A nanobody against an SCP2 domain

A methionine on a helix of the SCP2 domain-containing protein from Alphaproteobacteria offers a flexible, nonpolar side chain, and the starting nanobody gathers around it with both framework and binding loops (CDRs). Every structure and effect described here is computed, and none has been confirmed by experiment.

Target: MEALAEKIKTKVAETGFDNSVKLNCGSDGVITINGSSVSTQDGPADCTISLSKDDLESMIAGELSPTAAFMQGKLKVEGDMSVAMQLSQIL

Starting binder: EVQLVESGGGLVQPGGSLTLSCAASGFTISNAIMAWYRQAPGKKRELVAGINSLGNIDYMDSVKGRFTISRDNAKNSVYLQMNSLRAEDTAVYYCATLIPSPSSGPRKTYEFLWGQGTLVTVSS

Predicted starting complex, target first:
Amino acid sequence: MEALAEKIKTKVAETGFDNSVKLNCGSDGVITINGSSVSTQDGPADCTISLSKDDLESMIAGELSPTAAFMQGKLKVEGDMSVAMQLSQIL
Amino acid sequence: EVQLVESGGGLVQPGGSLTLSCAASGFTISNAIMAWYRQAPGKKRELVAGINSLGNIDYMDSVKGRFTISRDNAKNSVYLQMNSLRAEDTAVYYCATLIPSPSSGPRKTYEFLWGQGTLVTVSS
Repeated sequence: MEALAEKIKTKVAETGFDNSVKLNCGSDGVITINGSSVSTQDGPADCTISLSKDDLESMIAGELSPTAAFMQGKLKVEGDMSVAMQLSQIL
Repeated sequence: EVQLVESGGGLVQPGGSLTLSCAASGFTISNAIMAWYRQAPGKKRELVAGINSLGNIDYMDSVKGRFTISRDNAKNSVYLQMNSLRAEDTAVYYCATLIPSPSSGPRKTYEFLWGQGTLVTVSS
């Protein structure tokens, strides 16, 4: 999870992000994005996206499109979907 | 009432073209992910193309370069332009999106909304 958090931090730093998102990988951990801050600490967020760690790795590697992941049911969204769409633009 | 209605299916010869349309009613597609799926007889339903509200597009490998997804927010519609059609493209094509669940507790959750489908037959 820490290596994934660092990769996400790089992408967020390049484009900026205005909201908060939690990436919930269940027992594998969480990544919390709050503005330009990215950590592996659990916390509150405007949007929670639940997915497998493997799917998160694939999306960050450019092997799985976030749009395809949403429509294949690999992502579960709680909260503000517009925030999830903004994050997918960055990844 | 919230619904998606597909149209434009039909019989076409190999190498031909068709344009499918998906009209949304009861909600605005501006902030939605929209997608086309297809299901051939005896096969599982598969994602063909998707477009998000920011214009990011994805296609399955077998249709890249032949199919084009687009959206027209003013007409509240999504399209699939299908060119260079092959027999293996024969399927019922479905439009789909994610909409908020009506009874999702204190935080919104989302569920799929499906159209009824439109049949595309590619045969000589």

With each chain numbered sequentially, that methionine is the target's Met71, and the binder's Ile33, Ala35, Tyr37, Leu47, Leu98 and Phe112 surround it. Each variant is made from and compared with the current lead, initially the starting binder.

D58Y replaces a CDR2 aspartate that rests against the target's Ser65. The swap is expected to enhance affinity and is carried forward. Tyr58 covers target Ser65, Thr67 and Ala68, suggesting that a broad ring suits this helix end. Elsewhere, binder Asn56 gains a hydrogen bond to target Thr67, while binder Phe112 leaves target Gly73.

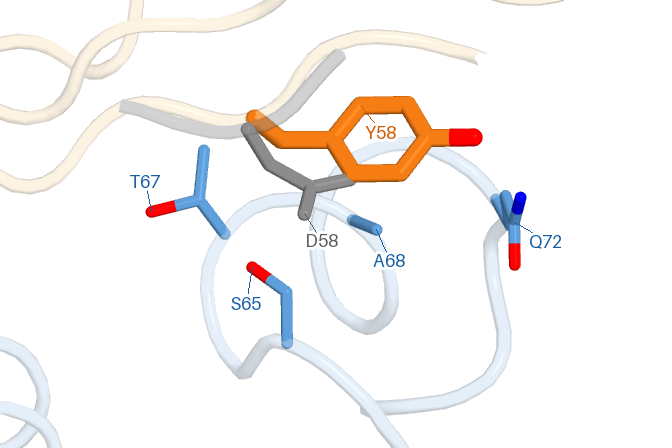
D58Y beside target Ser65, Thr67, Ala68 and Gln72, with the old side chain gray, the new one orange and the target blue. Each close-up shows one of several predicted models, with close polar atoms joined by dashes; the discussion ignores those that don't recur across predictions.

Y110F removes the hydroxyl from a CDR3 tyrosine that lies against target Val77 and Met81 and hydrogen-bonds to the backbone of Gly79 and Met81. This is expected to reduce affinity sharply. No reliable binding arrangement emerges, so the hydroxyl probably helps anchor the loop.

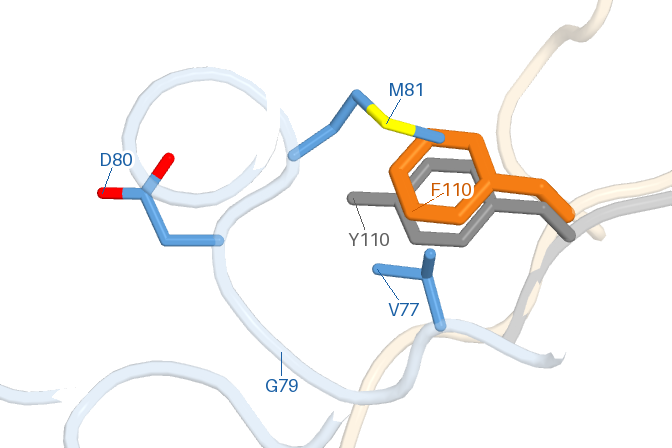
Y110F with target Val77, Gly79, Asp80 and Met81.

Y58P puts proline in place of the binder ring covering target Ser65, Thr67 and Ala68. A large reduction in affinity is expected, and Tyr58 stays. The complex cannot be modelled with confidence; proline may both sacrifice coverage and distort the backbone.

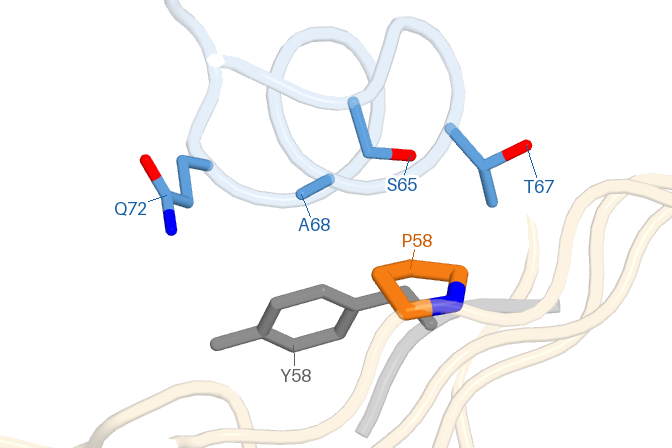
Y58P with target Ser65, Thr67, Ala68 and Gln72.

G105R adds a long, charged side chain at a CDR3 position with no lasting target contact. Predicted affinity is essentially unchanged, and glycine is retained. Arginine finds no stable partner either, presumably because it lies outside the interface.

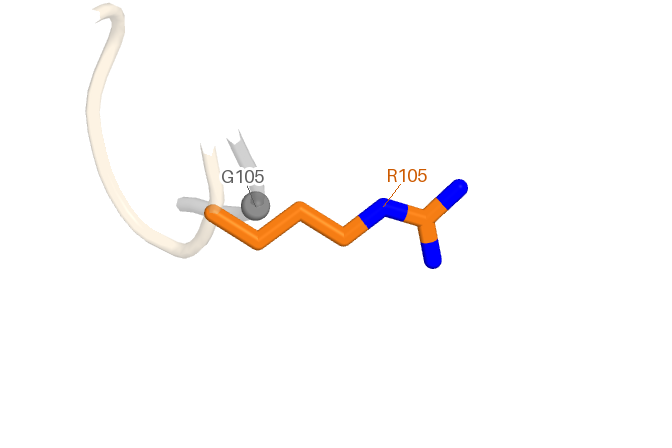
G105R, with no target residue near enough to draw.

N56D gives a negative charge to the CDR2 residue that hydrogen-bonds to target Thr67. Expected to enhance affinity, this variant becomes the current lead. Asp56 keeps the bond, and binder Leu98 picks up contact with target Phe70. A carboxylate may be the better acceptor near the start of a helix.

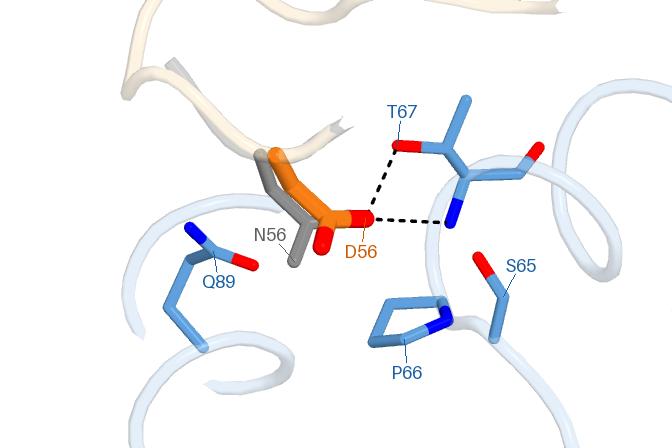
N56D with target Ser65, Pro66, Thr67 and Gln89.

T97I alters a residue at the base of CDR3 that only grazes target Met71. It is expected to reduce affinity greatly. The binder's placement becomes uncertain, which so slight a contact does not explain; threonine may support the loop's shape.

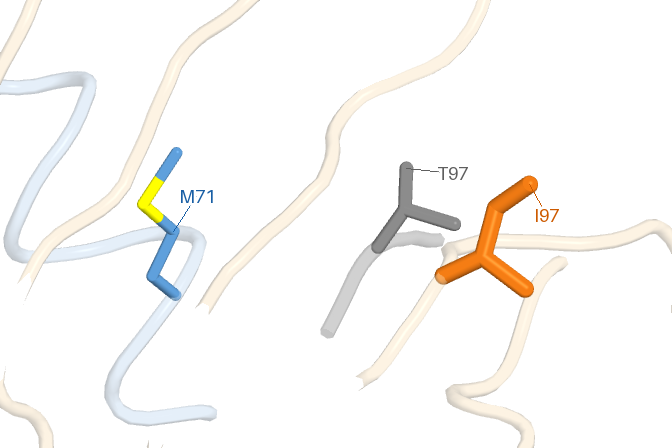
T97I with target Met71.

K108Q removes a positive charge from a CDR3 residue whose backbone hydrogen-bonds to that of target Gly79. The swap is expected to enhance affinity and joins the current lead. Gln108 makes the same bond, so the contacts leave the gain unexplained.

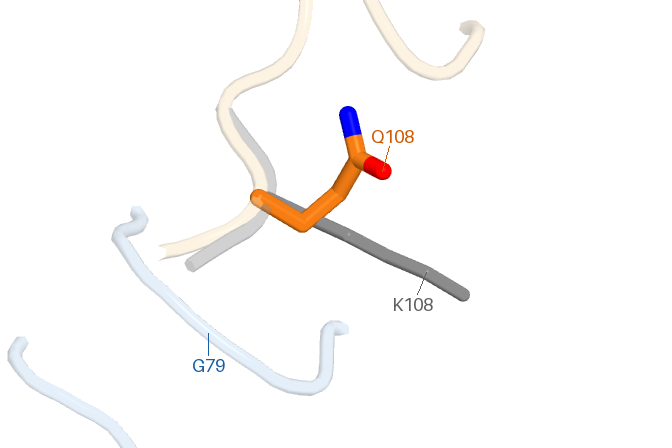
K108Q with target Gly79.

N52Y enlarges a CDR2 residue that brushes target Thr67, Met85 and Gln89. Affinity is expected to be much reduced. The variant has no dependable modelled fit, perhaps because the ring needs more room than this site allows.

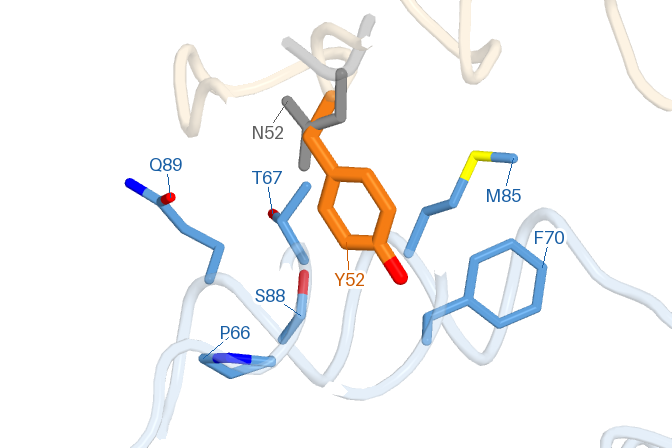
N52Y with target Pro66, Thr67, Phe70, Met85, Ser88 and Gln89.

L54G strips away a CDR2 side chain lying along the target helix at Met85, Gln86 and Gln89. It is expected to reduce affinity steeply. Glycine merely skims Gln89, and although binder Asn52 gains a hydrogen bond to target Ser88, binder Asp56 loses contact with Gln89 and binder Arg107 loses its bond to the target's Asp46 backbone. Lost nonpolar packing and a looser loop are plausible causes.

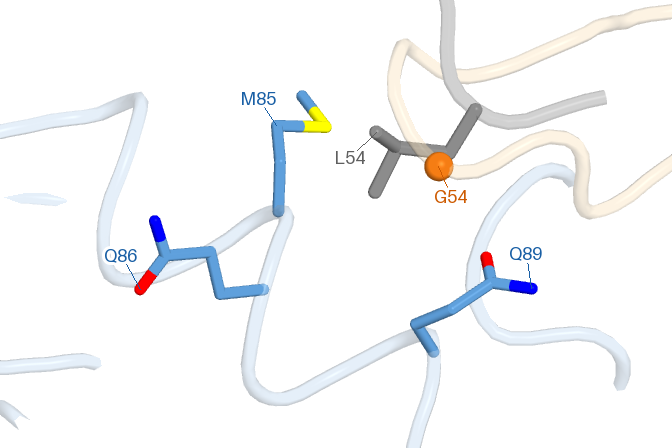
L54G with target Met85, Gln86 and Gln89.

D56T exchanges the binder aspartate, which bonds to target Thr67 and leans on Gln89, for a neutral, branched residue. The expected result is a large reduction in affinity. Thr56 hydrogen-bonds to Gln89 instead, and binder Leu98 parts from target Phe70. The new bond seems a poor substitute for the link to Thr67.

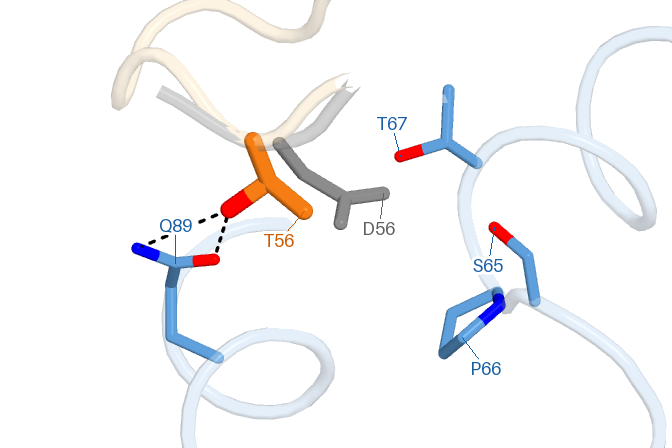
D56T with target Ser65, Pro66, Thr67 and Gln89.

Y110L sets an aliphatic side chain where the binder tyrosine meets target Val77, Gly79 and Met81. This swap is expected to reduce affinity severely. No convincing complex results, likely because leucine supplies nonpolar bulk without the hydroxyl that bonds to the target backbone.

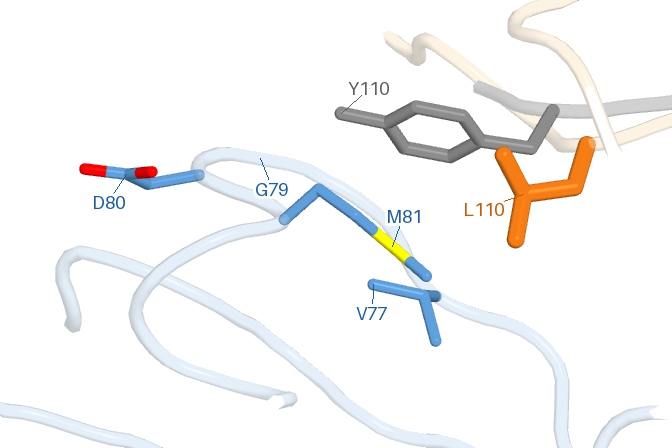
Y110L with target Val77, Gly79, Asp80 and Met81.

Q108Y places an aromatic ring on the CDR3 residue paired with the backbone of target Gly79. Greatly reduced affinity is expected. The backbone bond survives, so the contacts do not reveal the cause; the ring may be awkward for the loop to accommodate.

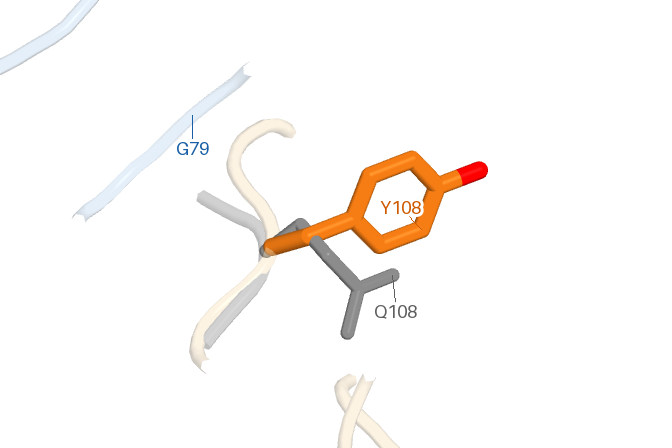
Q108Y with target Gly79.

N52S shortens the binder residue in light contact with target Thr67, Met85 and Gln89. Affinity is expected to stay about level, and the current lead keeps asparagine. Serine still grazes Thr67 and Gln89, while binder Asp56 adds a backbone hydrogen bond to Thr67. Given the tyrosine result, compactness seems to matter most here.

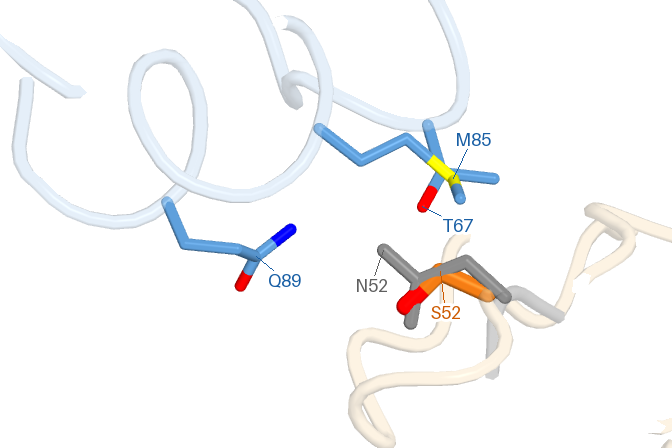
N52S with target Thr67, Met85 and Gln89.

D56Y brings a bulky ring to the binder position that bonds to target Thr67 and touches Gln89. It is expected to reduce affinity. Tyr56 rests on Gln89 without the Thr67 bond, and binder Leu54 loses target Met85. As with threonine, the missing bond is a likely cost.

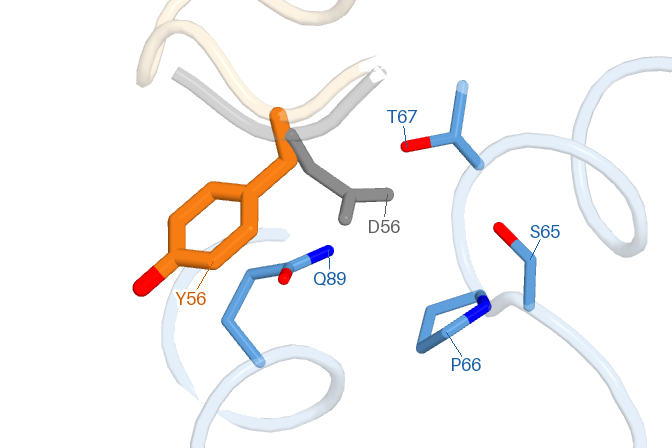
D56Y with target Ser65, Pro66, Thr67 and Gln89.

R107Y replaces a CDR3 arginine that lies against target Glu78 and hydrogen-bonds to Thr48 and the backbone of Ala45, Asp46 and Glu78. A sharp reduction in affinity is expected. Tyr107 only just reaches target Lys76 and Glu78; meanwhile binder Asn52 gains a bond to target Ser88, and binder Asp56 slips off target Gln89. Tyrosine probably cannot reproduce arginine's fan of hydrogen-bond donors.

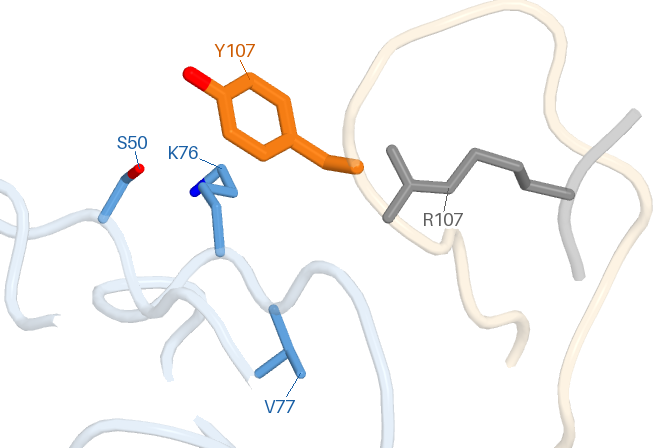
R107Y with target Ser50, Lys76 and Val77, the old binder laid onto the new pose.

Q108H puts an imidazole on the binder residue that pairs with target Gly79. The variant is expected to reduce affinity. The backbone pairing persists and binder Asp56 gains a hydrogen bond to target Ser65, but binder Arg107 loses its bond to the target's Asp46 backbone. As with tyrosine, a ring here may unsettle the loop.

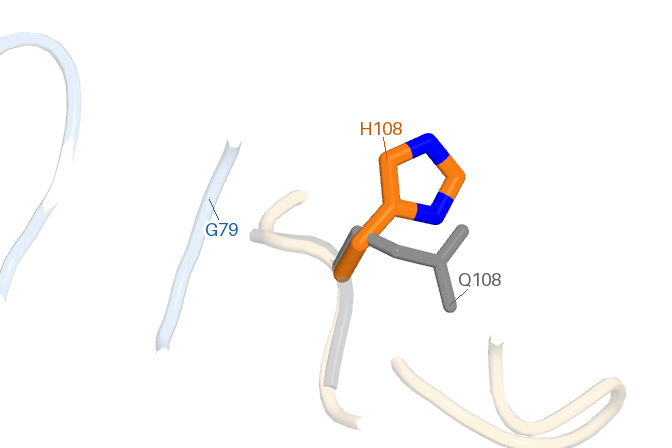
Q108H with target Gly79.

Y110K substitutes a flexible, charged chain for the binder tyrosine seated against target Val77 and Met81 and bonded to the backbone of Gly79 and Met81. This is expected to reduce affinity heavily. The binder cannot be placed reliably, and lysine presumably fails to combine flat packing with a firmly positioned polar tip.

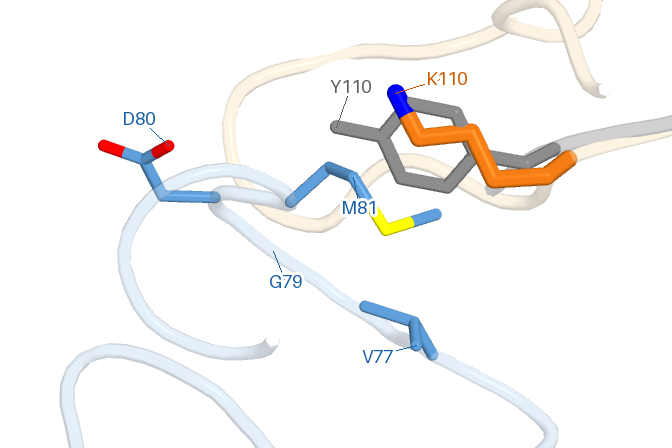
Y110K with target Val77, Gly79, Asp80 and Met81, the variant laid onto the earlier design's pose.

The best design overall carries D58Y+N56D+K108Q. Together these swaps are expected to enhance affinity greatly over the start, and the modelled interface is moderately confident.

Final binder: EVQLVESGGGLVQPGGSLTLSCAASGFTISNAIMAWYRQAPGKKRELVAGINSLGDIYYMDSVKGRFTISRDNAKNSVYLQMNSLRAEDTAVYYCATLIPSPSSGPRQTYEFLWGQGTLVTVSS

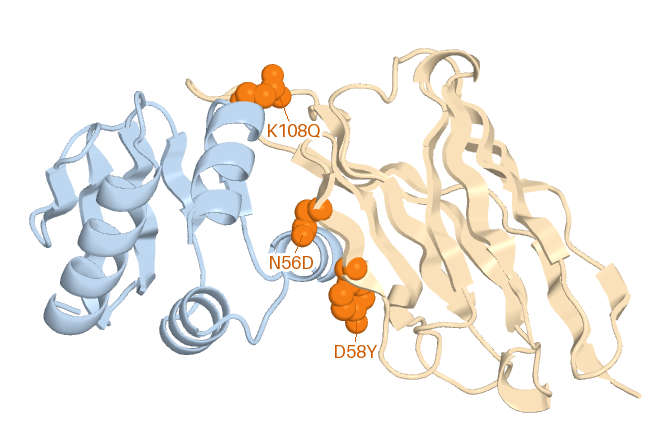
The whole final complex, with the target pale blue, the binder pale orange and side chains that differ from the start as orange spheres.

The predictions favor a binder that encloses target Met71 in largely nonpolar side chains, although Ile33, Ala35, Tyr37, Leu47, Leu98 and Phe112 are never varied here. In CDR2 they favor leucine at 54 against the target helix, aspartate at 56 bonded to target Thr67, tyrosine at 58 across the helix end, and a compact polar residue at 52. In CDR3 they favor Arg107 and Tyr110, whose side chains hydrogen-bond to the target backbone, along with glutamine at 108, while arginine at 105 makes little difference. They argue against aromatic rings at binder positions 52, 56, 107 and 108, glycine at 54, threonine at 56, proline at 58 and isoleucine at 97, and against giving up even the hydroxyl of Tyr110.